A binder for this site on the glutaredoxin of a Candidatus Woesearchaeota archaeon had to cover a small nonpolar patch surrounded by charges of both signs. Phenylalanine and proline side chains lay among arginines, a lysine, aspartates and exposed loop backbone, so burying the patch also meant accommodating its polar rim. All structures and binding outcomes described here were computed, not measured.

Target sequence: MVHNITLYQFEDCPFCAKVRAKLEELNLEYEKVNVSRDREDETRVVLREKSNVSTVPVIDIDGEFIGDSDPIIQKLESMG

The starting design was an 80-residue minibinder: SEEERKARAKKEVEAIAADLKKRLEKVPGLSPKGRKLLNNSIDDFKEQAIREGAKYTYAELKADGELMFNNSIEILKAQQ

Computed backbone of the complex, before any changes:
């Protein structure tokens, strides 16, 4: 089954790095989107609304938005 | 207890973030906008690490904060 995965992140975010490592371990294809450091940026606002967290990482898996590295990794591990 | 682990991690992360904020004021070569964005990065790390930090040691949290701080400076300087 092919999933549509987008990871919203910063390159220098340690928790984002944990999610990237898991995606690579599982050989899952994904789009990586670097977000603005400005919390009031339009994308940051939308992510906060959809995920209920104000920080990255946030992942979009087939339209389901999940924030924080542990819940994201748990979801990724359940796929497959 | 989990409450005790969360409280300890919170205190540790707050101390790490406070130290980074003192150091950000002395980072040479950053514009005022660069300093504001670095402050945002420290706040993002702090919020994330408070939520997810209970499973990590102080040394791990400190190392993650240091890596984020140094990498953020490199990224921000490159954008000026």
């Amino acid at each position: 089954m092919v999933h549509n995965i987008t990871l919203y992140q910063f390159e220098d975010c340690p928790f984002c790095a944990k999610v990237r490592a898991k995606l690579e371990e599982l050989n899952l294809e994904y789009e990586k989107v670097n977000v603005s450091r400005d919390r009031e940026d339009e994308t940051r606002v939308v992510l906060r609304e959809k995920s209920n967290v104000s920080t990255v990482p946030v992942i979009d898996i087939d339209g389901e938005f999940i924030g924080d590295s542990d819940p994201i990794i748990q979801k990724l591990e359940s796929m497959g | 207890s989990e409450e005790e682990r969360k409280a300890r991690a919170k205190k540790e992360v707050e101390a790490i973030a406070a130290d980074l904020k003192k150091r950000l004021e002395k980072v040479p070569g950053l514009s005022p906008k660069g300093r504001k964005l670095l402050n945002n990065s420290i706040d993002d790390f702090k919020e994330q690490a408070i939520r997810e930090g209970a499973k990590y040691t102080y040394a791990e949290l400190k190392a993650d904060g240091e890596l984020m701080f140094n990498n953020s400076i490199e990224i921000l300087k490159a954008q000026q």

The binder's second helix supplied most of the interface. Its F45 lay against target P14 and F15, its D44 and E47 faced target arginines, and its R51 and E52 met the target's D68–D70 segment. The third helix reached target D12, P14 and K18. Each round edited the running best, initially the starting design, and all edits refer to binder positions.

In round 1, with E47Q in place, predicted binding was weaker than for the running best. Binder E47, on the second helix, had formed a salt bridge with target R39. The glutamine instead hydrogen-bonded to target S54 and touched T55, which apparently did not compensate for the lost charge pair.

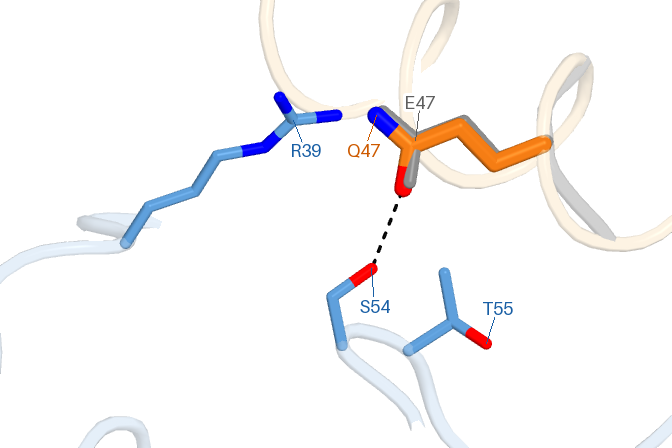
E47Q near target R39, S54 and T55, with the old side chain gray, the new one orange and target residues blue. The close-ups each come from a single predicted structure, whose polar contacts are dashed; the text counts only contacts that most of the models share.

Round 2 introduced D44K+E47Q, which greatly lowered predicted affinity. The binder's two carboxylates had paired with target R39 and, in the case of D44, also with target R44. The variant could not be placed reliably on the target. Removing both acids and bringing a lysine toward the arginines probably turned attraction into repulsion.

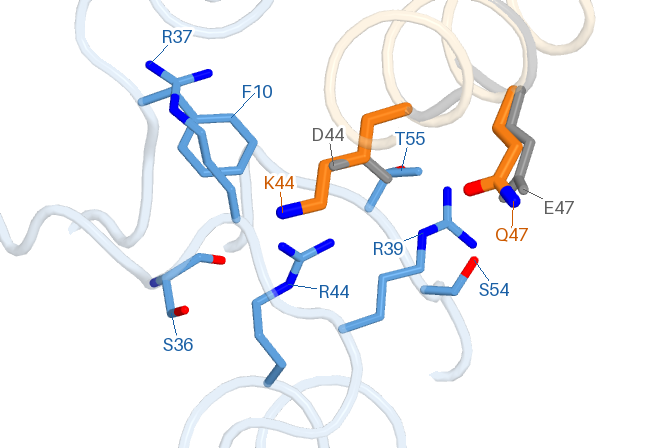
D44K+E47Q laid onto the earlier design's pose, near target R37, R39, R44 and T55.

Carrying D44E in round 3, the binder was predicted to bind better than the running best. The glutamate kept the salt bridge to target R44 and the contact with T55, while the bridge to R39 became a packing contact. It also reached target F10 and hydrogen-bonded to the backbone of target V56, so the extra methylene seemed to improve the fit. D44E was carried forward.

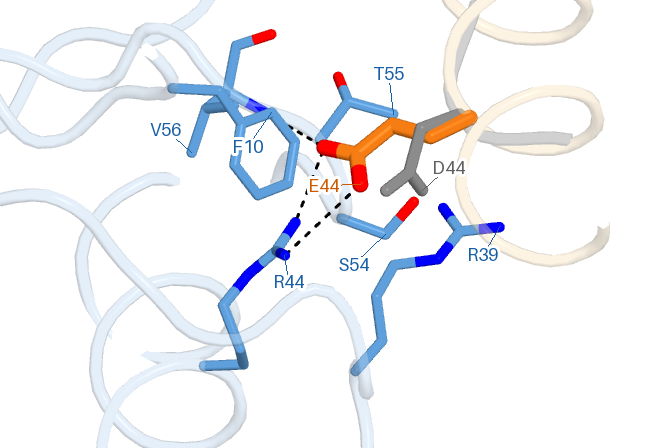
D44E among target F10, R39, R44, T55 and V56.

In round 4, E44D+F45Y made the binder far inferior to the running best in predicted binding. The aspartate recovered its earlier contacts but gave up target F10 and the V56 backbone. At binder position 45, tyrosine still met target F15 but no longer P14. Reversing the previous gain presumably explained part of the drop, and a hydroxyl at this nonpolar patch may have added to it.

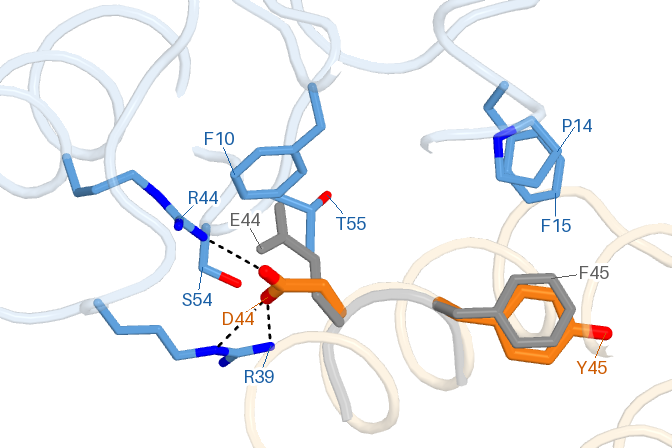
E44D+F45Y with target F10, P14, F15, R39, R44 and T55.

The R51E+E52M variant of round 5 was predicted to be much the weaker binder. Binder R51 had hydrogen-bonded to target T55 and paired with D68, whereas glutamate set a like charge beside that aspartate. Methionine at binder position 52 touched target F15, D68 and D70 but lost the glutamate's hydrogen bonds to S69 and to the S69 and D70 backbone. Either change could have been costly.

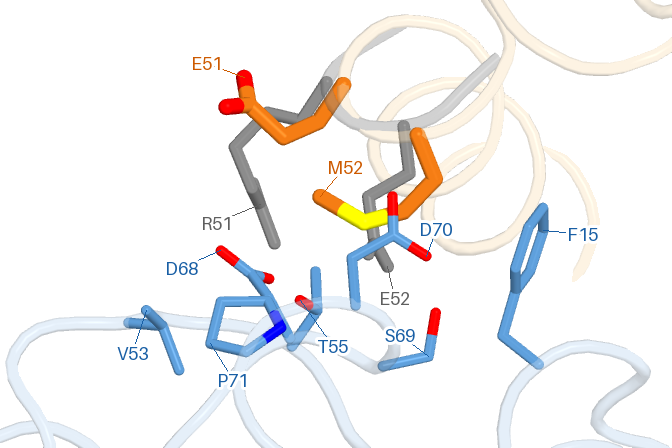
R51E+E52M with target F15, T55, D68, S69 and D70.

With L37Q+D64V in round 6, modelled binding was about the same as for the running best, and neither edit was kept. Glutamine rested against target R37 as leucine had. On the binder's third helix, valine retained the contact with target P14 but lost the salt bridge to K18. That bridge appeared dispensable, although binder E44 regained its pairing with target R39 and may have masked a cost.

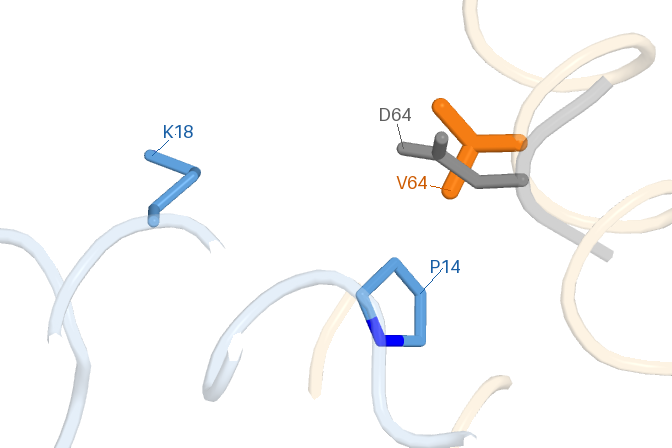
D64V beside target P14 and K18.

Round 7 combined E47Q+D64W, and predicted affinity fell sharply. Binder Q47 only grazed target R39, S54 and T55. The tryptophan reached target P14 and F15 but could not pair with K18, and binder M68 lost its contact with P14. Since E47Q alone had been less damaging, the bulky indole probably added a penalty by disturbing neighboring packing.

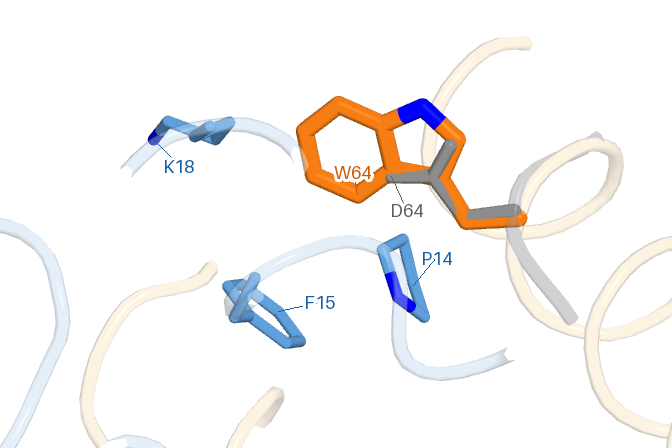
D64W beside target P14, F15 and K18.

Carrying D64P in round 8, the binder was predicted to bind worse than the running best. Proline kept the contact with target P14 and lost the bridge to K18, just as valine had without evident harm. The difference may therefore have come from the backbone, since proline lacks the amide hydrogen that a helix normally uses.

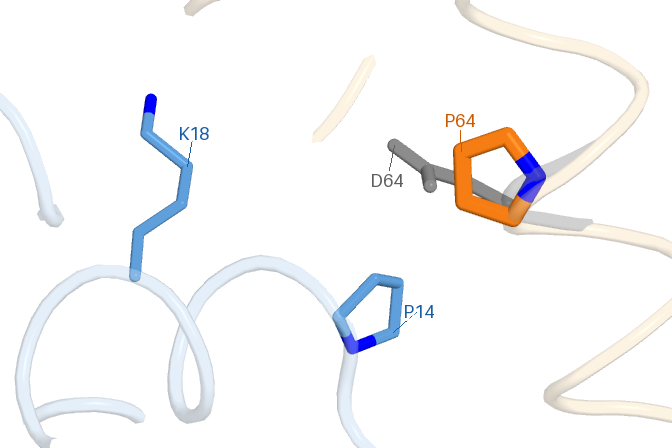
D64P beside target P14 and K18.

In round 9, L37D+S72A made the binder superior to the running best in modelled binding. Binder D37 lay against target R37 without forming a salt bridge. On the third helix, binder S72 had hydrogen-bonded to target D12 and R37, whereas alanine simply nestled against D12. The contacts did not explain the gain, although alanine generally stabilizes helices better than serine. Both edits were carried forward.

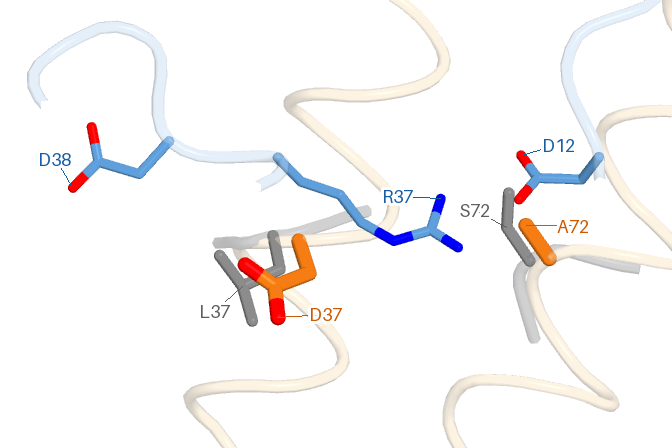
L37D+S72A with target D12, R37 and D38.

The Q48N variant of round 10 was predicted to be neither stronger nor weaker, and was not kept. In the running best, binder Q48 touched target F15 and T55 and hydrogen-bonded to the V56 backbone. Asparagine preserved the F15 contact and the backbone bond and hydrogen-bonded to T55, suggesting that either amide could serve.

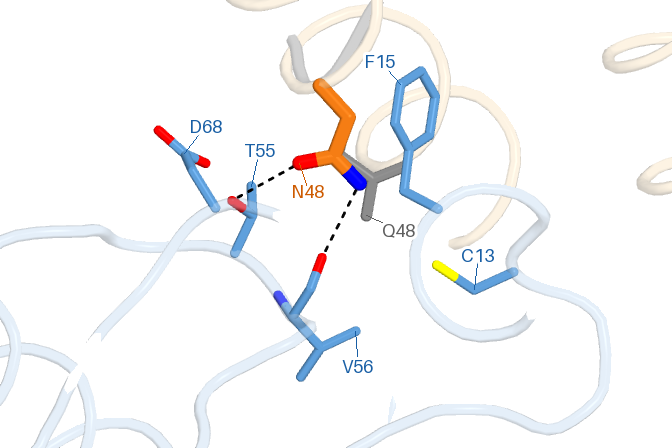
Q48N with target C13, F15, T55, V56 and D68.

With K55Y+A72N in round 11, predicted binding was far weaker than for the running best. Binder K55, in the loop after the second helix, had paired with target D70, but tyrosine found no lasting partner. Binder N72 hydrogen-bonded to target D12, while binder N71 and L76 lost contact with target D12 and R37, respectively. The missing salt bridge and the disturbed third helix were both plausible causes.

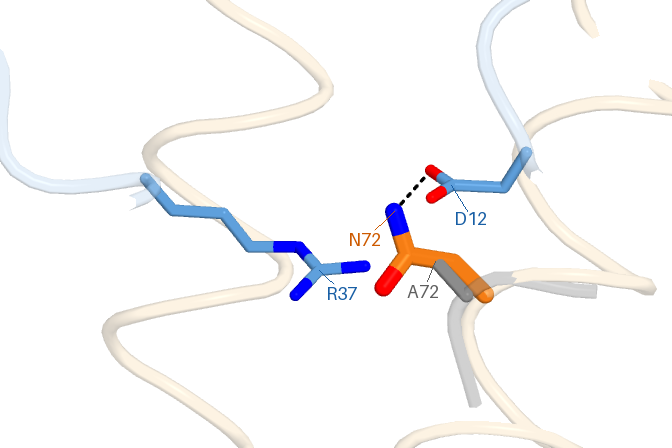
A72N beside target D12 and R37.

Round 12 introduced V13A+S41T, which raised predicted affinity. Binder position 13, on the first helix, had no persistent target contact with either residue, and binder T41 hydrogen-bonded to target R37 as serine had. Elsewhere, binder E44 gained packing with target R39, and target F15 exchanged a contact with binder A49 for one with E52. A subtle repositioning was possible, but neither edit could be credited alone. Both were carried forward.

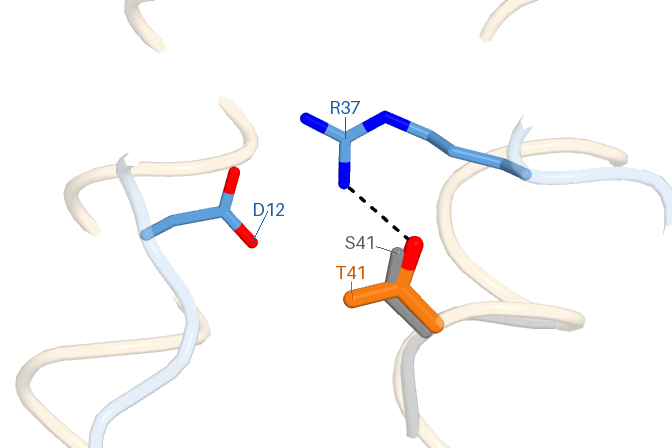
S41T beside target D12 and R37.

Carrying E52F in round 13, the binder was predicted to bind worse than the running best. Despite its closeness to the acidic target residues D68 and D70, the glutamate had hydrogen-bonded to S69 and to the S69 and D70 backbone. Phenylalanine leaned on target D68, D70 and P71 without making any such bond. Those bonds seemed to be worth more than relief from charge repulsion.

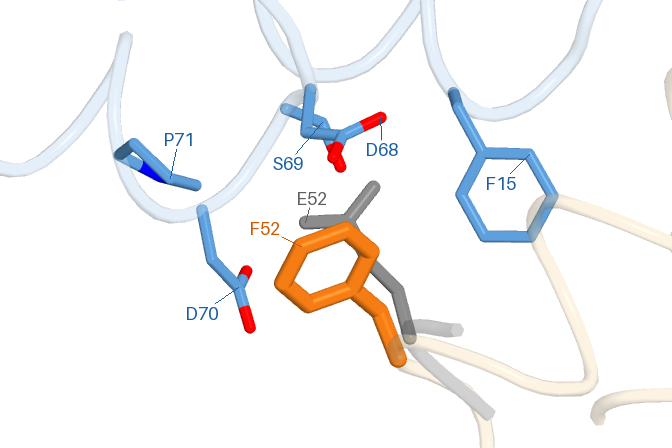
E52F with target F15, D68, S69, D70 and P71.

In round 14, D37L left the binder on par with the running best in predicted binding, and D37 was retained. Leucine lay against target R37 as aspartate had, though binder L76 lost its contact with that arginine. This indifference pointed to S72A as the likelier source of the round 9 gain, with the caveat that the background had since changed.

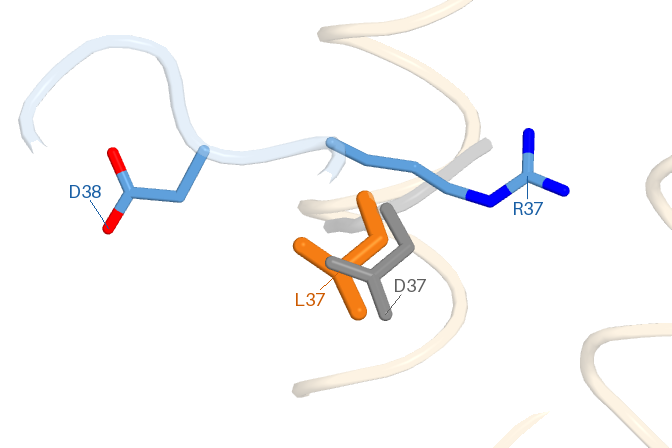
D37L beside target R37 and D38.

The E44H+Q48W variant of round 15 was predicted to be by far the weaker binder, and no dependable bound arrangement emerged. Binder E44 and Q48, one helical turn apart, had both touched target T55 and hydrogen-bonded to the V56 backbone. Two rigid rings probably could not fit so close to this loop.

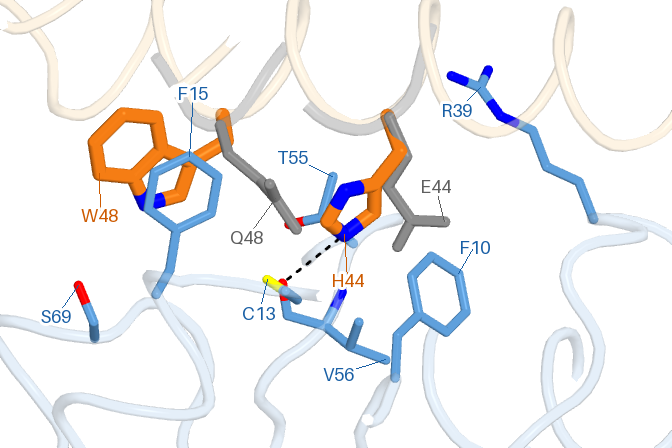
E44H+Q48W with target F10, C13, F15, R39, T55 and V56.

With E44L+Q48M in round 16, modelled binding was much weaker than for the running best. Leucine touched target F10 and T55, and methionine touched C13, F15 and T55. However, the salt bridge to target R44 and the hydrogen bonds to the V56 backbone disappeared, and the binder's third helix lost contacts with target D12 and R37. Nonpolar packing may have covered the loop backbone while leaving it without a partner.

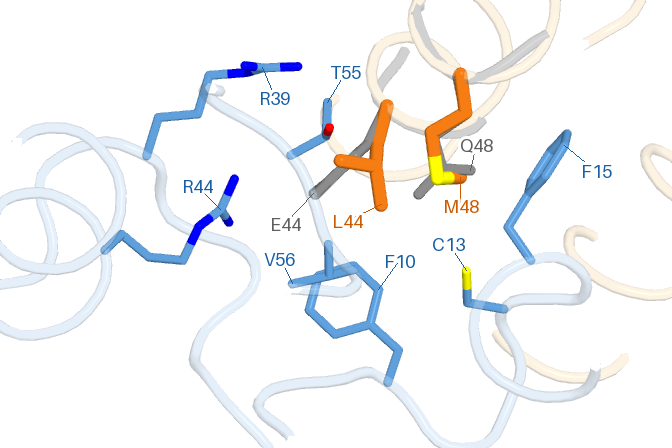
E44L+Q48M with target F10, C13, F15, R44, T55 and V56.

Round 17 combined E52R+D64E, which lowered predicted affinity. Binder R52 formed a salt bridge with target D68 and still hydrogen-bonded to S69, but lost the bonds to the S69 and D70 backbone. Binder E64 reproduced the aspartate's contacts with target P14 and K18. Position 52 was thus the likelier cause, despite its better charge match, although the edits were not separated.

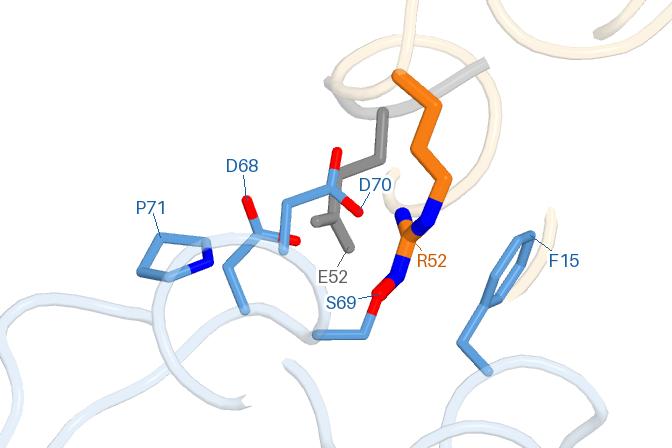
E52R with target F15, D68, S69, D70 and P71.

Carrying E44V+E52Q in round 18, the binder was predicted to bind like the running best, and neither edit was kept. Valine touched target F10 and T55 but lost the R44 salt bridge and the V56 backbone bond. Glutamine preserved the hydrogen bonds to target S69 and D70 without the like-charge repulsion. A gain there may have offset a loss at binder position 44, or both edits may have been neutral. Unlike in round 16, binder Q48 remained to engage the target's V56 backbone.

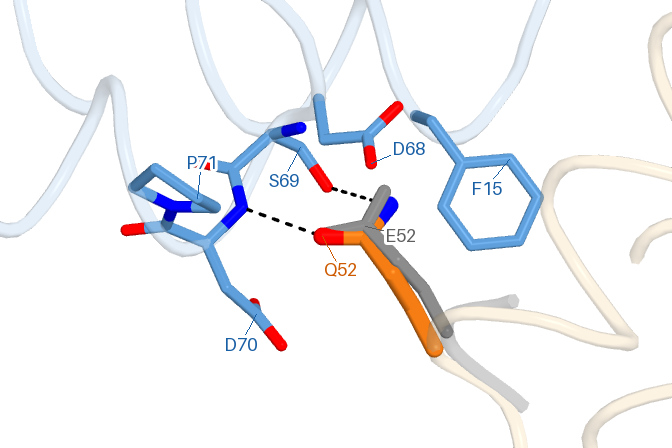
E52Q with target F15, D68, S69, D70 and P71.

In round 19, E52Y made the binder inferior to the running best in predicted binding. Tyrosine hydrogen-bonded to target D68 and touched D68 and D70, but lost the glutamate's bonds to S69 and the adjoining backbone. As with phenylalanine, an aromatic ring seemed a poor substitute for a compact hydrogen-bond acceptor.

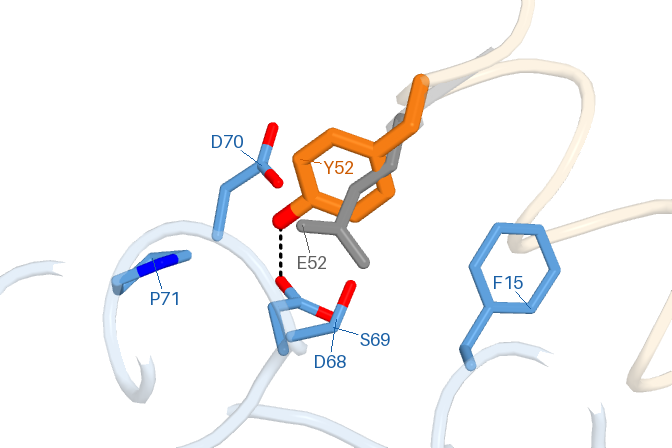
E52Y with target F15, D68, S69, D70 and P71.

The overall best was the round 12 design, carrying V13A+L37D+S41T+D44E+S72A. It was predicted to bind far better than the starting design, and its interface was modelled with confidence.

Final sequence: SEEERKARAKKEAEAIAADLKKRLEKVPGLSPKGRKDLNNTIDEFKEQAIREGAKYTYAELKADGELMFNNAIEILKAQQ

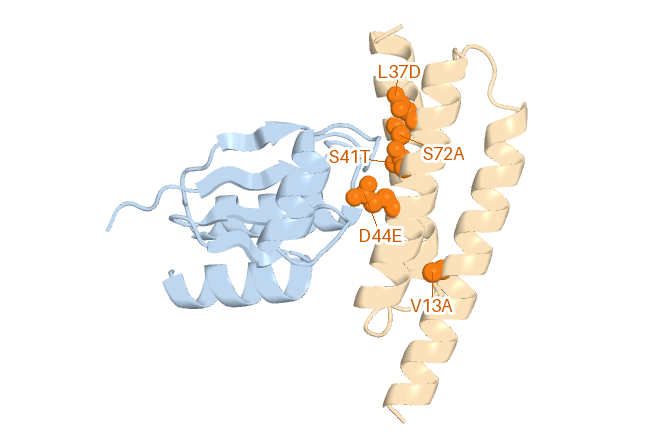
The whole final complex, with the target pale blue, the binder pale orange and side chains that differ from the start as orange spheres.

The predictions favored a second helix that satisfied the target's exposed backbone around a nonpolar center. At binder position 44, glutamate outperformed aspartate, reaching target F10 and the V56 backbone while pairing with R44, although valine was tolerated alongside E52Q. Position 48 accepted either amide against the same backbone. Position 52 did best with glutamate, or glutamine in that paired edit, both of which bonded to the target's S69 and D70 backbone. Phenylalanine at binder position 45 covered target P14 and F15.

Around this center, the predictions favored an acid at binder position 47 for target R39 and, on evidence from paired edits only, bases at positions 51 and 55 for target D68 and D70. Alanine at binder position 72 probably suited the approach to target D12, and T41 and A13 helped as a pair, while position 37 was permissive. Changes to avoid were neutralizing position 47, aromatic rings at 52 and proline at 64. Combinations that placed like charges face to face, put tryptophan at 48 or 64, or made both 44 and 48 nonpolar were also predicted to bind much more weakly.